Shaping a nanobody against a response regulator receiver protein

An isoleucine stands out on a helix of our target, a response regulator receiver protein from Geobacteraceae: a hydrophobic side chain directly after a run of aspartates. All structures here are modeled, and the effects on binding are estimates drawn from them, untested by experiment.

The target sequence: MRSLIVDDDDIGRLMLATFLEDFGPCDQAENGQQALDLIDAATAEGNSYNLICLDIVMPVMDGTTTLRGIRERDQKQGGRTKVFMISACSSPEDIQDAFFEGDCDDYVVKPFQREAVSQMLQRHKLI

The starting nanobody: QVQLAESGGGLVQAGGSLRLSCAASGRTLSLLVLGWFRQAPGKERDFVAGIWWDDGDTYYADSVKGRFTITRDNYKNTLYLQMDSLKPEDTAVYYCKGDNYRYDLDSQRSVWGQGTLVTVSS

Backbone model:
């Protein structure tokens, strides 16, 4: 598995990264623009990400805008990247926006548990 | 808002132990997650360990796993870093950081402590 975590909250991002690195390389981005640049670079290398964990609220480019950019790239390549949205709260509006506008594959509410993330990875056949 | 103050740094021999403290004050209910970072001379600031404020699940950088323990004291609103089996490469300024719940970009995102120096002599 090759993963990308996109979150401007560095403690939570780094904590999730230490967990995901048990399953393969894990890259990090602090905003949506960095994420799209990394995605483009990985595609150009022939080693695209299997999973993207994407925070909703970020500076520069937010998660919903970033998710649209990911899906545009998926459409051009004829694939579908797994995208888990990350939220600091279970606000129905944030969750609805991610599902209705961006078509994400699942969501994680902070604070998240190691076991809960592991179960999500298994449900999505990533591990 | 929230303020963080580290203490407990100092000089210690290799193989020794030290406990750092990070006292949180102010609006501490806004905190989502706390962590320790360190910056060795001439190096970038590196993640050491993190803990969710409420439920206590913990994460460690590989370089400190099995040697360092992060904990929280619910009565004192204090974060700890117990550092055992210290090595000269653990020498750094150690920083406590807290990230708040963030529902929009106008909220205070995070807070850093002032840092505390740990020197591990061989």
């Amino acid at each position: 598995m090759r993963s990308l975590i996109v979150d401007d909250d560095d403690i939570g991002r780094l904590m999730l990264a230490t967990f995901l690195e048990d399953f393969g390389p894990c890259d990090q981005a602090e905003n949506g623009q960095q994420a799209l640049d990394l995605i483009d670079a990985a595609t150009a290398e022939g080693n695209s990400y299997n999973l993207i964990c994407l925070d909703i609220v970020m500076p520069v480019m937010d998660g919903t805008t970033t998710l649209r950019g990911i899906r545009e790239r998926d459409q051009k390549q004829g694939g579908r990247t797994k995208v888990f949205m990350i939220s600091a709260c279970s606000s129905p509006e944030d969750i609805q926006d991610a599902f209705f506008e961006g078509d994400c594959d699942d969501y994680v509410v902070k604070p998240f548990q190691r076991e809960a993330v592991s179960q999500m990875l298994q449900r999505h056949k990533l591990i | 808002q929230v303020q963080l103050a580290e203490s407990g740094g100092g000089l210690v021999q290799a193989g020794g132990s030290l406990r750092l403290s990070c006292a949180a004050s102010g609006r501490t209910l806004s905190l989502l997650v706390l962590g320790w970072f360190r910056q060795a001379p001439g190096k970038e600031r590196d993640f050491v360990a993190g803990i969710w404020w409420d439920d206590g699940d913990t994460y460690y950088a590989d370089s400190v796993k099995g040697r360092f323990t992060i904990t929280r004291d619910n009565y004192k609103n204090t974060l700890y870093l117990q550092m055992d089996s210290l090595k000269p490469e653990d020498t750094a300024v150690y920083y406590c950081k807290g990230d708040n719940y963030r529902y929009d970009l106008d909220s205070q995102r995070s807070v850093w402590g002032q840092g505390t120096l740990v020197t591990v002599s061989s």

Numbering is sequential along each chain, with no antibody scheme. That isoleucine is I11, and the nanobody surrounds it with V33, F37, K97 and D99. CDR2 meets the target's M15 and its loop from K110 to Q113. Each trial is compared with the template, the best design so far.

Trial 1: what happens with W52→V in CDR2 and Y101→P in CDR3?

Prediction: Modeled binding is much weaker, and no reliable complex emerges. The template's W52 lies against target M15, K110, P111 and F112 and hydrogen bonds to the F112 backbone. Valine probably cannot cover that surface, though proline may also distort CDR3.

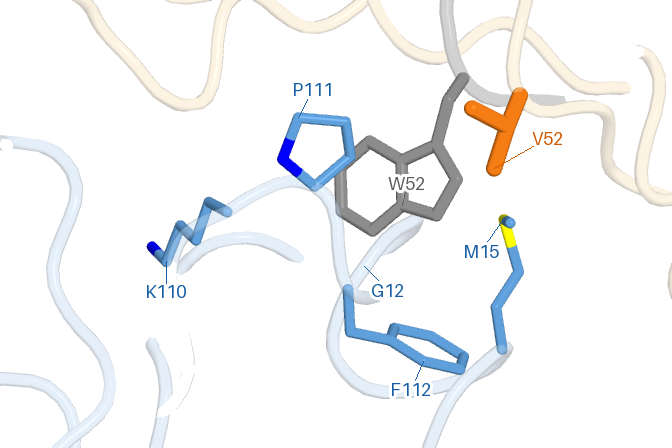
W52→V beside target M15 and K110 to F112, with the old side chain gray, the new one orange and target residues blue. Dashes in these pictures mark polar contacts in a single prediction; the description keeps to bonds found in a majority of the models.

Trial 2: what about Y59→L in CDR2?

Prediction: This replacement makes predicted binding much weaker. The tyrosine rests on target M15, F19 and R114. Leucine may fit that surface poorly, but the variant's placement is too uncertain to tell.

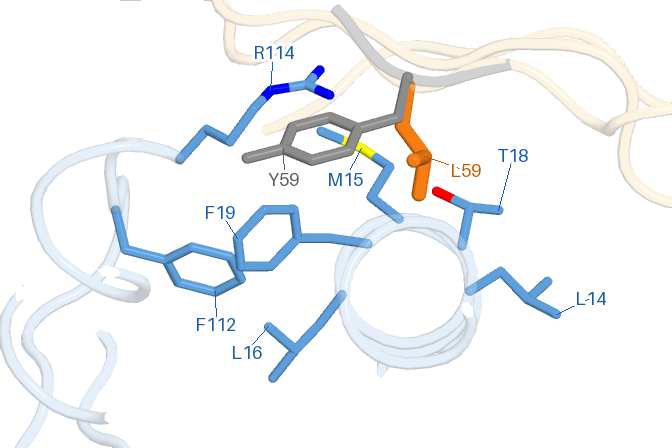
Y59→L, laid onto the template's pose, near target M15, F19 and R114.

Trial 3: how does CDR3 respond to K97→Y and R102→K?

Prediction: Much weaker binding is expected, with no trustworthy arrangement. In the template, K97 forms a salt bridge with target D10, and R102 with target D8. Removing one charge and shortening the other's reach could each matter on this acidic stretch.

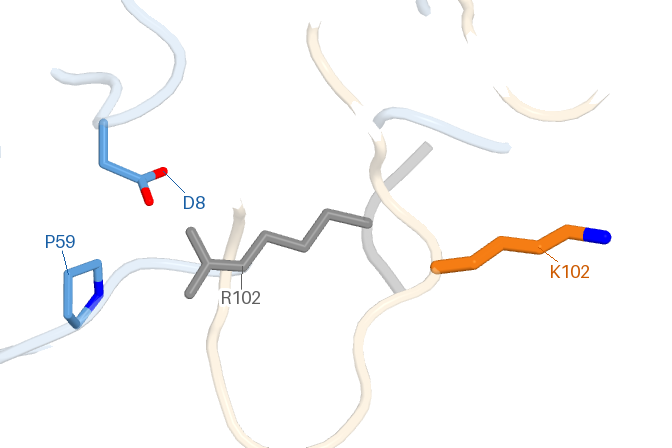
R102→K, laid onto the template's pose, near target D8 and P59.

Trial 4: what follows from Y59→V with Y103→F?

Prediction: Computed binding is far weaker, and the new contacts are unresolved. Valine removes the ring lying on target M15, F19 and R114, while CDR3's Y103 only grazes target V57. Position 59 seems the likelier cause, though it is not isolated.

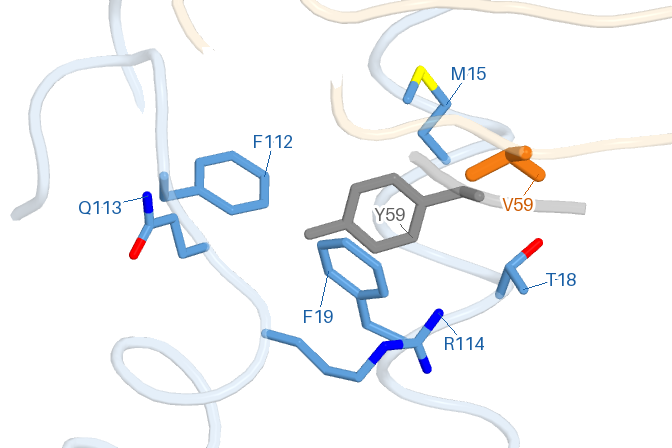
Y59→V near target M15, F19 and R114.

Trial 5: what do L32→V and L34→N do in CDR1?

Prediction: They leave predicted binding much weaker, without a dependable pose. The template's L32 leans on target K110, whereas L34 scarcely reaches I11. Position 34 usually faces a nanobody's core, so a polar residue might unsettle the fold.

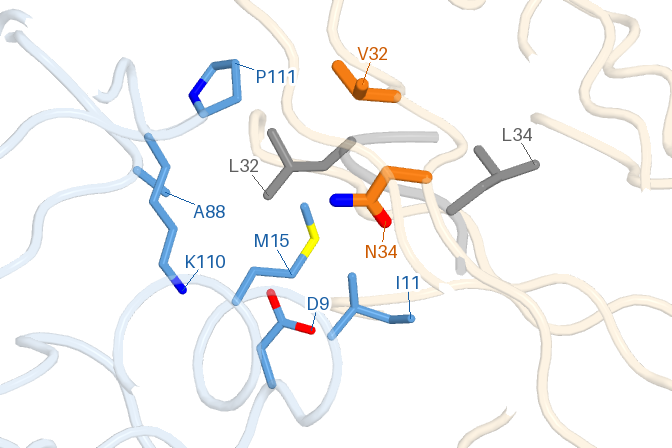
L32→V and L34→N near target I11 and K110.

Trial 6: and L34→K together with D99→E?

Prediction: Modeled binding is again far weaker, and the docking is uncertain. CDR3's D99 sits close to the target's like-charged D9 and D10. Glutamate keeps that charge on a longer arm, while lysine may put a charge in the nanobody's core.

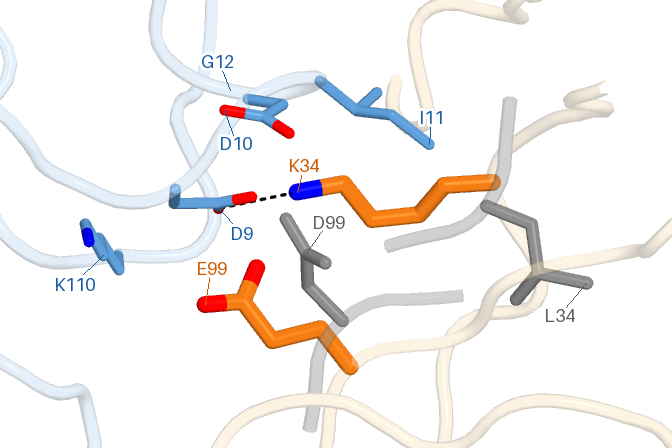
D99→E and L34→K near target D9, D10 and I11.

Trial 7: what comes of G98→I in CDR3?

Prediction: Stronger binding is predicted, and this becomes the template. Either residue only brushes target I11, so direct contact does not explain the gain. Elsewhere, Y101 gains packing on target K110 as L32 loses it, and R102 loses its bridge to target D8. Perhaps isoleucine restrains the loop in a useful shape.

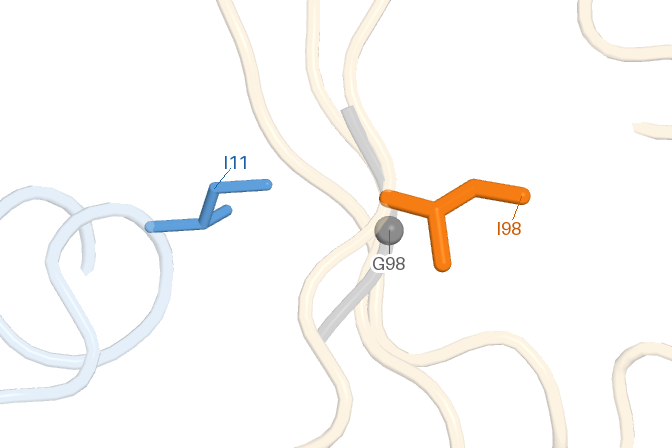
G98→I beside target I11.

Trial 8: how do T58→F and Y59→W fare in CDR2?

Prediction: Computed binding is much weaker, with no settled pose. T58 hydrogen bonds to target R114 through its backbone, and Y59 now contacts target M15, F19, F112 and R114. Two larger side chains may crowd this spot.

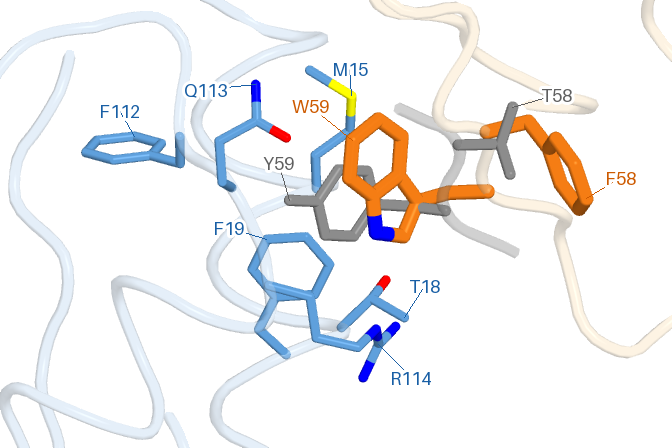
Y59→W and T58→F near target M15, F19, F112 and R114.

Trial 9: what about V33→T in CDR1 with Y101→L?

Prediction: The pair gives much weaker predicted binding and cannot be placed reliably. The template's V33 touches target I11 and M15, and Y101 lies against target A88 and K110. Losing the ring may matter, but its effect cannot be separated from threonine's.

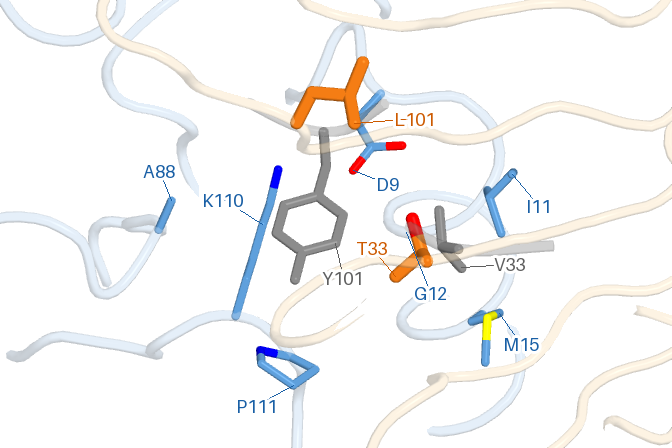
V33→T and Y101→L near target I11, M15, A88 and K110.

Trial 10: what does one added methyl group do, with G35→A in CDR1?

Prediction: Modeled binding becomes far weaker. Alanine presses on target I11, which glycine hardly touches, while framework F47 loses target T18. The methyl may take up room that I11 needs, so an added contact need not help.

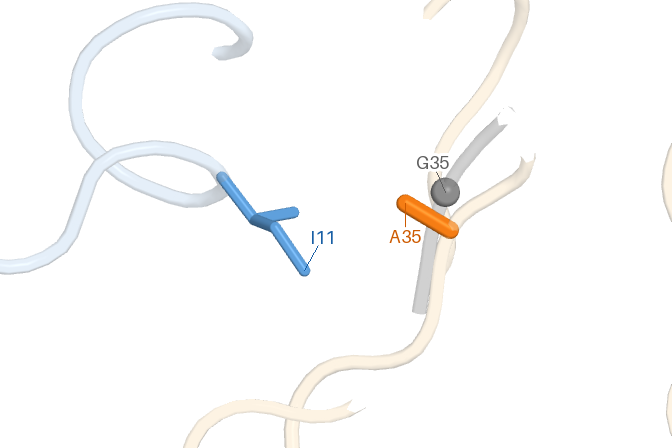
G35→A beside target I11.

Trial 11: how does CDR2 take D57→H and Y59→G?

Prediction: Predicted binding is about the same, and the template stays. D57's salt bridge and hydrogen bond to target R114 give way to histidine packing on target Q113. Glycine gives up nearly all of Y59's contacts, and W52 gains target G12 but loses its hydrogen bond to F112. The contacts do not explain this tolerance, but Y59 appears dispensable in this combination.

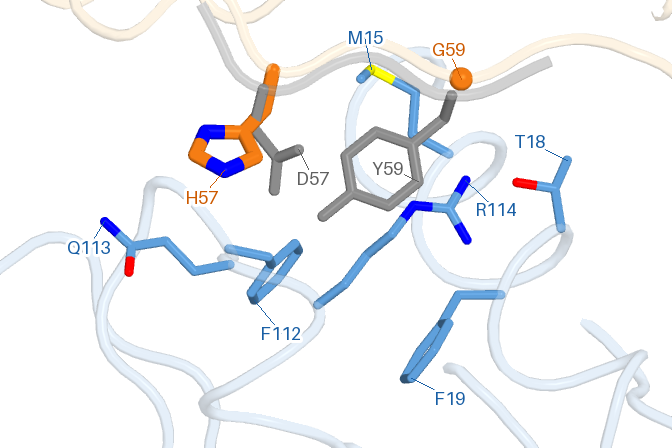
Y59→G and D57→H near target M15, Q113 and R114.

Trial 12: what happens with D57→E and T58→A?

Prediction: Computed binding is stronger, and both replacements join the template. Glutamate keeps the salt bridge to target R114 and the hydrogen bond to its backbone, and adds packing against Q113 and R114. Alanine preserves position 58's backbone hydrogen bond. Glutamate's longer reach plausibly helps, though either replacement could contribute.

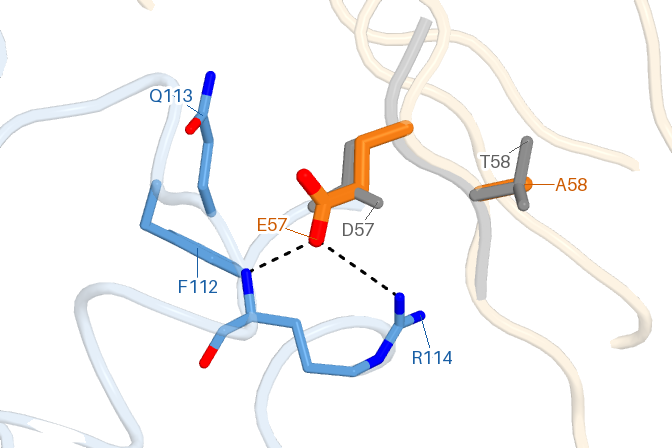
D57→E and T58→A near target Q113 and R114.

Trial 13: what about G50→A in CDR2 and S107→K in CDR3?

Prediction: Far weaker binding is expected, and the complex is poorly defined. G50 lightly touches target I11 and M15, while S107 has no consistent target contact. These sparse contacts leave the loss unexplained.

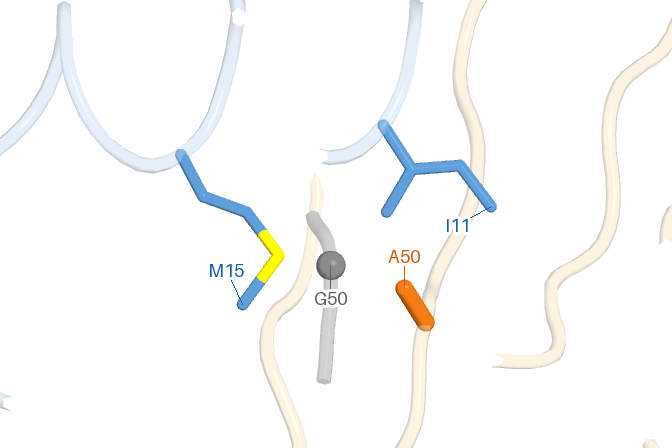
G50→A near target I11 and M15.

Trial 14: what do V33→H and G50→F bring?

Prediction: Modeled binding is weaker. Histidine reaches from target I11 to the K110 loop and hydrogen bonds to the F112 backbone, while phenylalanine meets target L14, M15 and T18. The nanobody shifts, gaining CDR2 contacts with target Q113 and R114, but F37 loses target L14, and F47 loses M15 and T18. The added bulk may lever the framework off the helix.

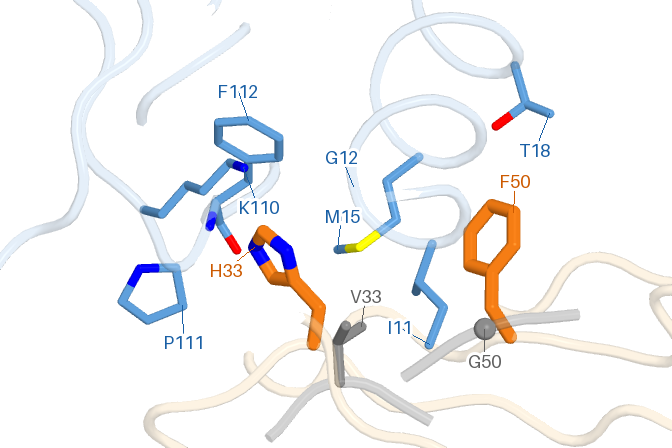
V33→H and G50→F near target I11, M15, T18 and F112.

Trial 15: how do K97→H and D104→S play out in CDR3?

Prediction: They make predicted binding much weaker, with no credible pose. K97 pairs with target D10 and lies along I11, whereas D104 has no lasting contact. Histidine, shorter and mostly neutral, probably cannot keep that salt bridge.

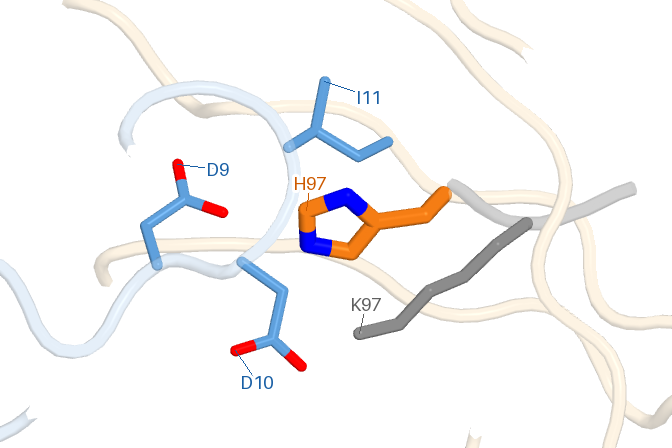
K97→H near target D9, D10 and I11.

Trial 16: what if E57→D and I98→G restore two starting residues?

Prediction: Weaker binding is computed, so E57 and I98 stay. Aspartate keeps the polar bonds to target R114 but loses the packing there and on Q113. Framework K65 loses its bridge to target D22, although R102 regains target D8 and framework D62 moves away from like charges. This agrees with trials 7 and 12 without separating the two positions.

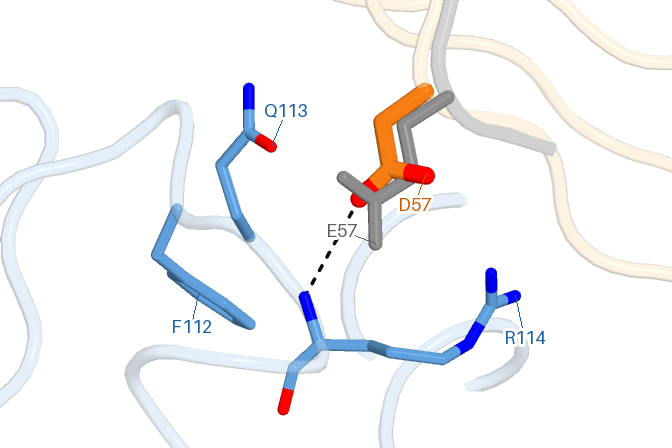
E57→D near target Q113 and R114.

Trial 17: what follows from V33→S and D99→S?

Prediction: Modeled binding is stronger, and both enter the template. S99 hydrogen bonds to target D9, where aspartate placed a like charge beside D9 and D10. Both serines touch target I11, though position 33 and F47 lose M15. Relief of repulsion is a likely reason, but neither replacement is tested alone.

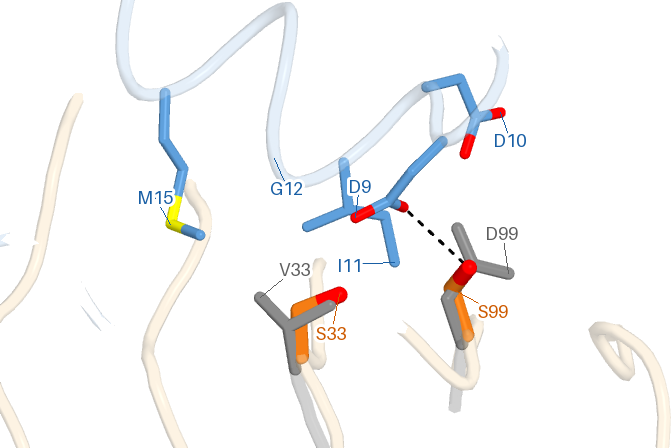
D99→S and V33→S near target D9, D10, I11 and M15.

The best design overall carries V33→S, D57→E, T58→A, G98→I and D99→S. Its predicted binding is far stronger than the starting nanobody's, and its interface is modeled with confidence.

The final sequence: QVQLAESGGGLVQAGGSLRLSCAASGRTLSLLSLGWFRQAPGKERDFVAGIWWDDGEAYYADSVKGRFTITRDNYKNTLYLQMDSLKPEDTAVYYCKISNYRYDLDSQRSVWGQGTLVTVSS

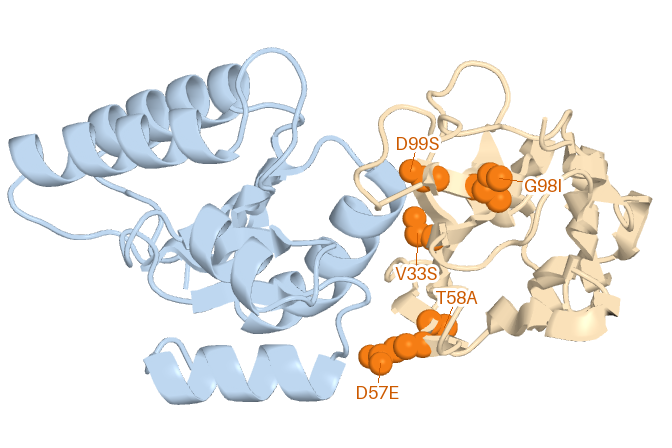
The final complex, with the target pale blue, the nanobody pale orange and side chains that differ from the start as orange spheres.

So what does this target want? At its acidic D9 and D10, the predictions favor a binder with lysine at 97 and a small, neutral hydrogen bonder at 99, with isoleucine between them. Along the target's helix at I11, L14 and T18, they favor the aromatic framework residues F37 and F47, with room left by serine at 33 and glycines at 35 and 50.

Across target M15 and K110 to R114, the favored binder offers the rings of W52, Y59 and Y101, a glutamate at 57 and a backbone hydrogen bond from alanine at 58, although Y59 can be traded away in one combination. The predictions discourage bulk against the helix, negative charge beside the aspartates and polar residues at 34. Much of this rests on paired replacements, so the combinations are better supported than any one member.